A helical minibinder for a Campylobacter type II secretion system protein

The target is a type II secretion system protein from Campylobacter sp., and the sequence shown may be just one domain of it.

Target sequence: VILGILASVAVPRLAGTKADAEESAAVANLRTLVSDLNTYYVATGDISGTTTWSEITNVPLNDATKKAGDDGVSLKVGGKECIDVKFVAEKAAEGTTAAVPAHIKFTKNGTNSSGGVCKKVLDSEPIKAYFASKVGSTDGAMPIGSNIKLER

Starting binder sequence: SYKKILLYLMKINKKVGKMLKEVVEEIEKEEEPTEEQMRKLKMYINMLNAIQQMKQEVIKEMMNS

Structure prediction before any mutation:
């Protein structure tokens, strides 16, 4: 009984409380990043060639000074790059190819996605839903410049 | 205007996001978060979600006008 109590209390609190906090924050941060990009795009009408990620959002990124129209960045989880994101400008219809709205594209970070809290975050149901979203034929994408429905 | 409202909501959202970032950084430096740190974490996440809902409603009104 005492060993069972110590194991259940110590293991869940030690492993789960800090990691649960990091996971909850990561989910909130990804949701916030998508919302910030969408709001910036709607309010300003575009992502200019001089717009930095730091002008759009304060979520933890590996390099918020990069130009959002040109460069992707990584959302940090547990201090490490975890979810790579980039803004993709709209593409008008050409010939038989349909128009593609502006969107944000998500990619699992190649270095950190296989372990640690980053893996826990990527395996979580809210994050999997983001990666399951599609824009046209692109997986792991959400449209920008519309009234985006975000999971609670 | 709706655009000014959205920019103001973004400003508030950035401030709350900074508070969330800071409490997470505190938690990462320790073995286990305190009850106060967990309370702040939950509060800031709830504030971000509320601001996002307000942004969504303003955008909806912009697109209907």
């Amino acid at each position: 009984v005492i060993l069972g109590i110590l194991a259940s209390v110590a293991v869940p609190r030690l492993a789960g409380t800090k990691a649960d906090a990091e996971e909850s924050a990561a989910v909130a941060n990804l949701r916030t990043l998508v919302s910030d990009l969408n709001t910036y795009y709607v309010a300003t009408g575009d992502i200019s060639g001089t717009t930095t990620w730091s002008e759009i959002t304060n979520v933890p990124l590996n390099d918020a000074t990069k130009k959002a129209g040109d460069d992707g960045v990584s959302l940090k989880v547990g201090g490490k790059e975890c979810i790579d994101v980039k803004f993709v400008a709209e593409k008008a219809a050409e010939g038989t190819t349909a128009a593609v709205p502006a969107h944000i594209k998500f990619t699992k970070n190649g270095t950190n996605s296989s372990g640690g809290v980053c893996k826990k975050v990527l395996d979580s149901e809210p994050i999997k839903a983001y990666f399951a979203s599609k824009v046209g034929s692109t997986d792991g994408a959400m449209p920008i410049g519309s009234n985006i429905k975000l999971e609670r | 205007s709706y655009k000014k409202i959205l920019l103001y909501l973004m400003k508030i959202n950035k401030k709350v996001g900074k508070m969330l970032k800071e409490v997470v950084e505190e938690i990462e430096k320790e073995e286990e978060p305190t009850e106060e740190q967990m309370r702040k974490l939950k509060m800031y996440i709830n504030m971000l979600n509320a601001i996002q809902q307000m942004k969504q409603e303003v955008i909806k009104e912009m697109m209907n006008s």

The site runs along a helical stretch of the target from K18 to A43, where alanines alternate with polar side chains such as N29, T32, S35, D36 and T39. It also takes in the loop just before that stretch and a neighboring segment from S54 to P60. The 65-residue binder meets it with two helices joined by a loop.

All structures and binding outcomes here come from computational prediction, and none has been measured. Each variant carries one mutation in the binder and is compared with the reference, the best design up to that point.

1. M62K leaves predicted affinity about the same. Near the end of the binder's second helix, methionine rests against target V42, whereas lysine finds no stable partner. This hydrophobic contact appears dispensable, and the starting design remains the reference.

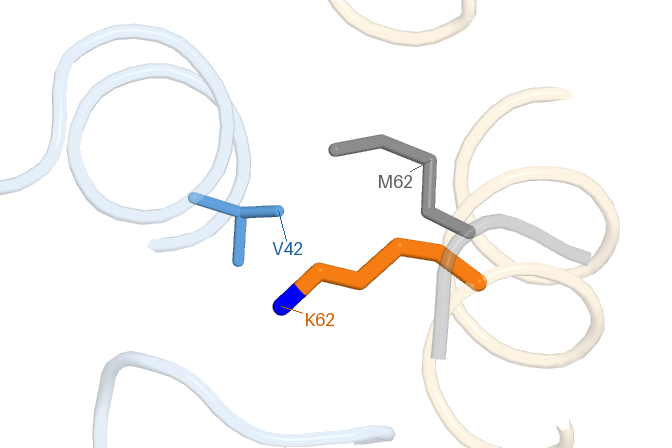
The M62K mutation beside target V42, with the old side chain in gray, the new one in orange and target residues in blue. In every panel, a dashed line is a polar contact in that particular model; the description keeps to bonds found in a majority of the models.

2. M63L, at the next position, has no appreciable effect on the modelled interaction. Methionine lies against target S146, and leucine touches both S146 and N147. Exchanging one nonpolar side chain for another probably matters little at this polar edge, and the mutation is not kept.

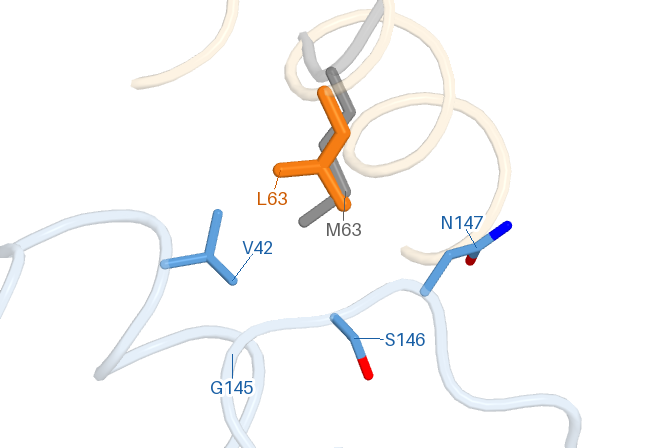
M63L with target V42, G145, S146 and N147.

3. Q52F is expected neither to help nor to hurt. In the second helix, glutamine lies against target R31 and S35 and hydrogen bonds to target T32. Phenylalanine keeps the packing but cannot make that bond, and binder I59 loses contact with target V42. The ring's larger surface may offset these losses, but the reference keeps glutamine.

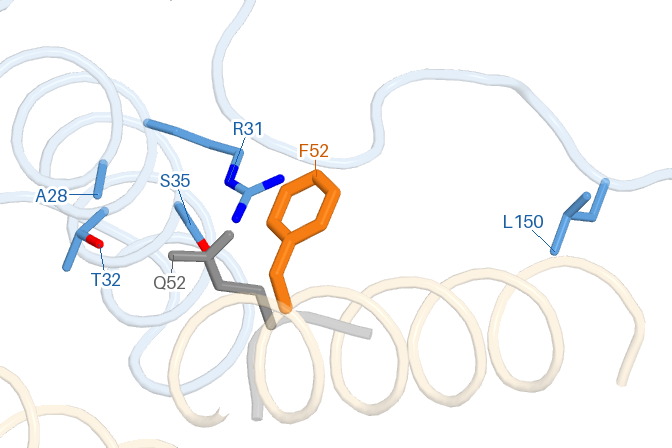
Q52F among target A28, R31, T32, S35 and L150.

4. G17N is predicted to strengthen binding. Glycine, in the first helix, has no steady contact with the target. Asparagine reaches across to hydrogen bond with target N29 and the backbone of target V59, while packing against target N58 and V59. An amide can both donate and accept hydrogen bonds, which plausibly suits this polar spot between the target's helix and loop. The variant becomes the reference.

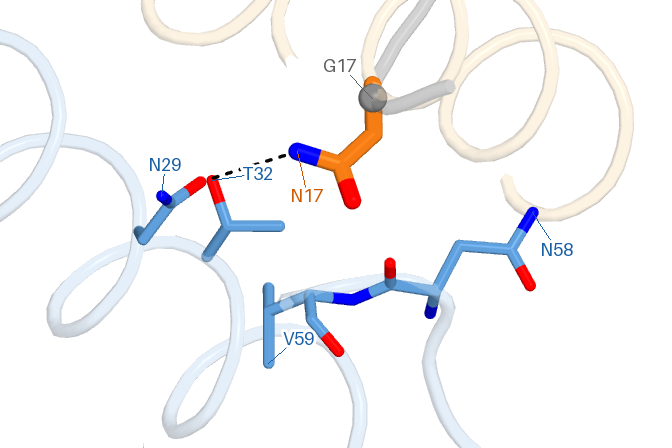
G17N with target N29, T32, N58 and V59.

5. With P33W, predicted affinity falls sharply. Proline in the binder's connecting loop sits against target T17 and K18, but tryptophan retains only T17. The backbone hydrogen bond from binder E30 to target K18 disappears, as does the packing of binder M38 on target A21 and binder Q56 on target L150. Binder L20 gains contact with target A25. Replacing compact, rigid proline with a bulky ring seems to unseat the loop, and the mutation is dropped.

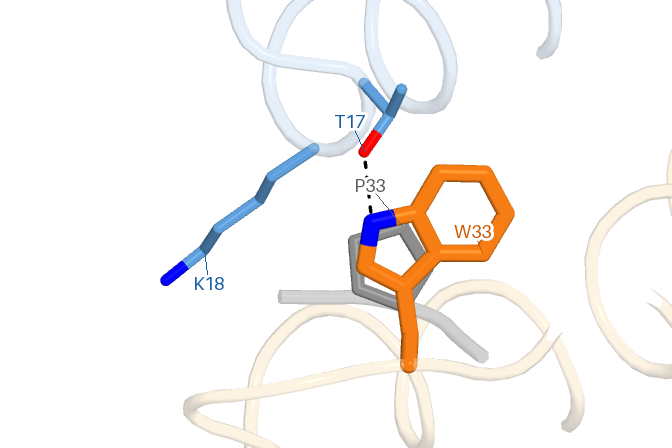
P33W beside target T17 and K18.

6. I59H makes little difference to predicted binding. In the second helix, isoleucine contacts target V42 and N147, while histidine contacts V42 and I148. Binder M38 picks up target A15, but binder Q56 and M63 lose target L150 and S146, respectively. The contacts appear to shuffle without net benefit, so isoleucine stays.

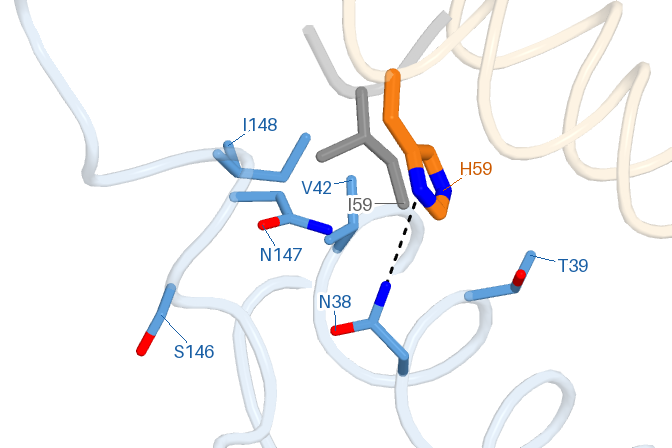
I59H with target N38, T39, V42 and S146 to I148.

7. P33Y is predicted to destabilize the complex, though less severely than tryptophan. Tyrosine likewise keeps target T17 and loses target K18, and binder E30 and M38 again lose their holds on target K18 and A21. The shared pattern suggests that this loop needs proline's small size, its backbone constraint, or both. The reference retains P33.

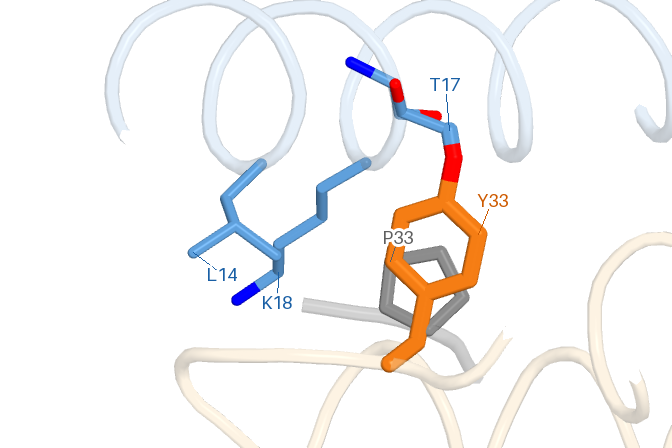
P33Y near target L14, T17 and K18.

8. The modelled interaction is essentially unchanged by K60E. Lysine, late in the second helix, only grazes target N147, and glutamate has no lasting target contact. Binder Q56 also slips off target L150. Charge probably matters little this far out, and the mutation is not carried forward.

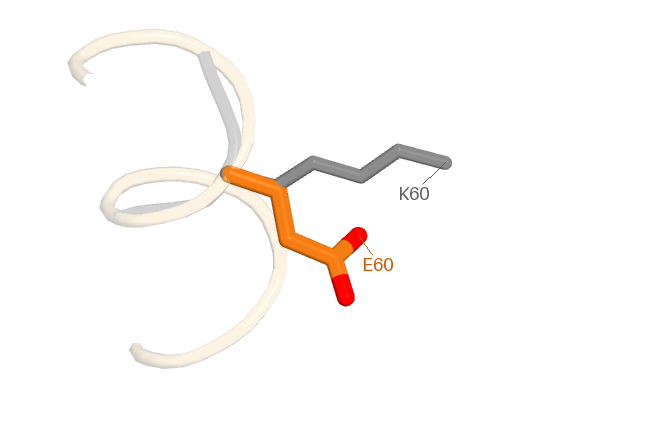
K60E, with the old binder laid onto the new pose and no target residue close enough to be drawn.

9. E30G leaves the predicted stability of the complex much as it was. This loop position hydrogen bonds to target K18 through its backbone, so glycine preserves the bond without a side chain. Binder P33 also gains contact with target G16. The glutamate side chain seems unnecessary, but removing it brings no advantage and the reference stands.

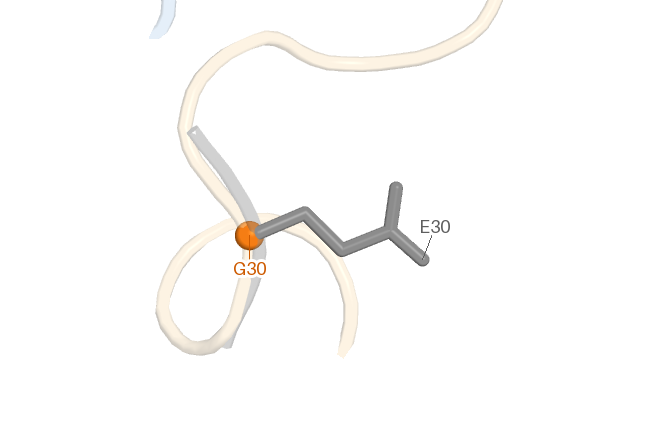
E30G, with no target residue close enough to be drawn.

10. M63L, now made on the reference containing N17, is again predicted to be neutral. Here methionine touches target S146 and N147, and leucine only S146, the reverse of the earlier pattern. Contact with N147 thus seems incidental, and methionine stays.

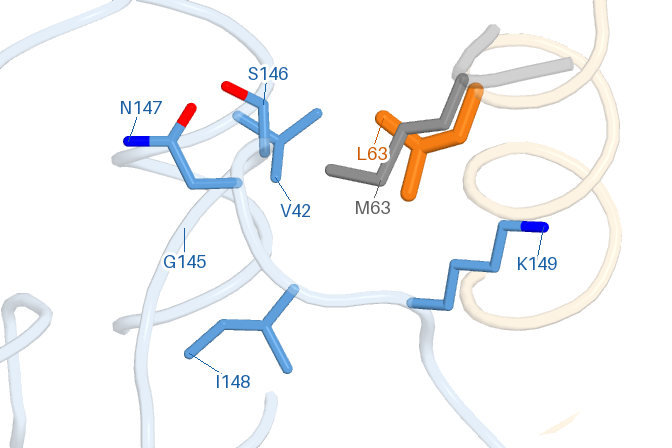
M63L with target V42 and the segment from G145 to K149.

11. Predicted affinity holds steady with E32D. In the connecting loop, glutamate packs against target L14 and hydrogen bonds to the backbone of target A15. The shorter aspartate keeps the charge and the packing but loses the bond, which apparently contributes little. The mutation is not adopted.

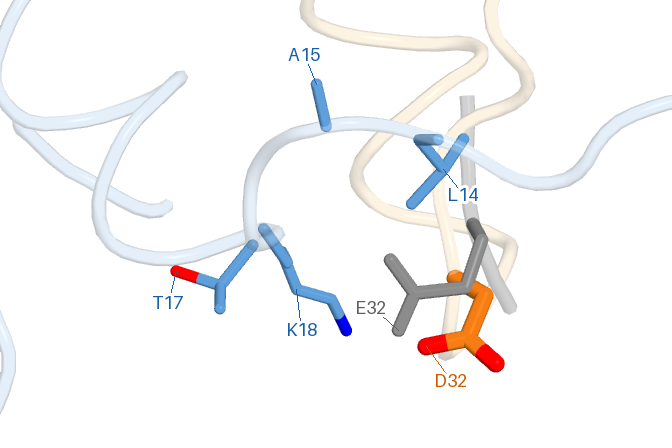
E32D with target L14, A15, T17 and K18.

12. Q56I is not expected to alter binding appreciably. Glutamine in the second helix hydrogen bonds to the backbone of target I148 and lies against target L150. Isoleucine has no polar side-chain group and merely brushes target N147, I148 and L150. This is further evidence that the target's C-terminal segment offers little grip. The reference is unchanged.

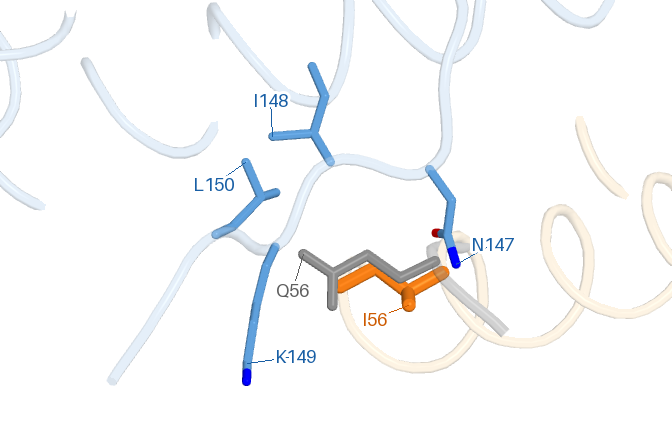
Q56I beside target N147, I148, K149 and L150.

13. E31Q neither raises nor lowers predicted affinity to any clear degree. The loop glutamate makes only glancing contact with target K18, and glutamine is similarly tenuous against target L14. Binder Q56 and M63 lose target L150 and S146, respectively. The negative charge does not appear to be an important partner for target K18, and the variant is set aside.

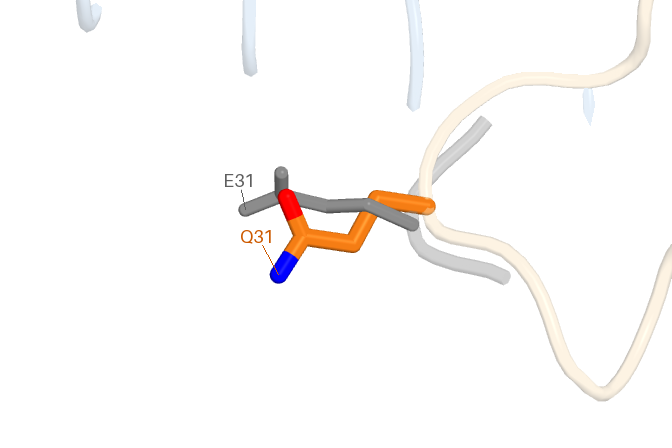
E31Q, with no target residue near enough to be shown.

14. With K21N, the modelled interaction gets stronger. Lysine, one turn along the first helix from binder N17, scarcely reaches target N58. Asparagine forms a hydrogen bond to that residue's backbone, although binder Q56 loses target L150. The short amide probably fits the gap better than a long, flexible lysine, extending the binder's hold on this target loop. This variant, with both asparagines, becomes the reference.

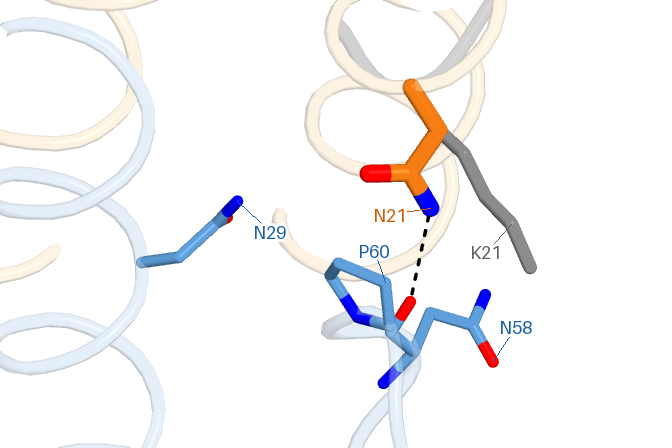
K21N with target N29, N58 and P60.

15. L48Y is predicted to weaken binding greatly. Leucine in the second helix only skims target T32, whereas tyrosine presses against target V9, A28, R31 and T32. Binder M10 gains target D36 and I56, and binder L20 gains target A25. However, binder L6 leaves target A43, and binder N13 and K14 lose their hydrogen bonds to target D36 and the S54 backbone, respectively. The large ring may shift the binder so that its first helix sits less well, despite the added packing. Leucine is retained.

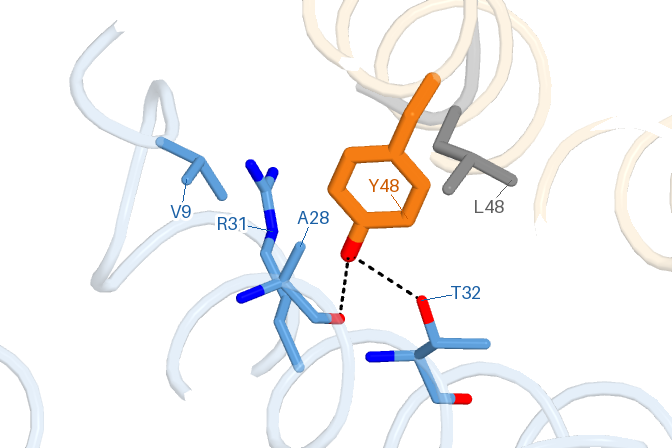
L48Y among target V9, A28, R31 and T32.

16. K55E is expected to help. In the second helix, lysine forms a salt bridge with target D36, hydrogen bonds to target S35 and packs against target S35 and T39. Glutamate gives up the salt bridge and places a like charge near D36, but hydrogen bonds to both S35 and T39. Binder L6 gains target V42, and binder Q52 shifts its packing from target R31 to T32. A carboxylate is a good acceptor for serine and threonine hydroxyls, which may outweigh the repulsion, though the contacts alone do not settle this. The variant becomes the reference.

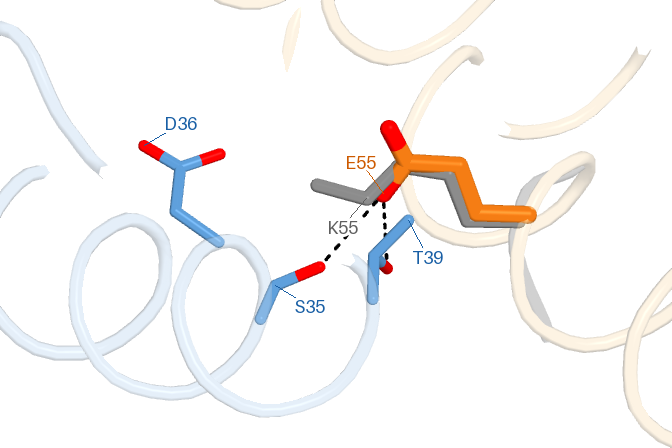
K55E with target S35, D36 and T39.

The best design combines G17N, K21N and K55E. It is predicted to bind far better than the starting design, and its modelled interface is a confident one.

Final binder sequence: SYKKILLYLMKINKKVNKMLNEVVEEIEKEEEPTEEQMRKLKMYINMLNAIQQMEQEVIKEMMNS

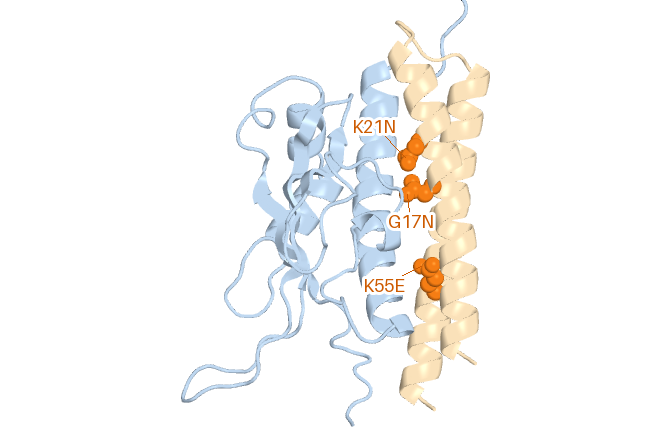
The whole final complex, with the target in pale blue, the binder in pale orange and the side chains that differ from the start as orange spheres.

For this target, the predictions favor well-placed polar side chains. Asparagines at binder positions 17 and 21 engage target N29 and the backbone of N58 and V59, while glutamate at binder position 55 pairs with the hydroxyls of target S35 and T39. Proline is preferred at binder position 33, against target T17 and K18.

The rest of the modelled interface rests largely on positions that were not varied. Nonpolar binder L6, L7 and M10 cover the target from T39 to A43, and binder I27, M38, L41 and I45 cover it from K18 to A28. Binder N13, K14 and N49 hydrogen bond to target D36, the S54–E55 backbone and R31, respectively.

The predictions disfavor large aromatic side chains at binder position 33 and tyrosine at 48, although phenylalanine is tolerated at 52. The substitutions tried at binder positions 30 to 32 and from 56 onward make little predicted difference. What the predictions favor is a side chain that finds hydrogen-bond partners on the target's helix or adjoining loop while leaving the rest of the binder seated.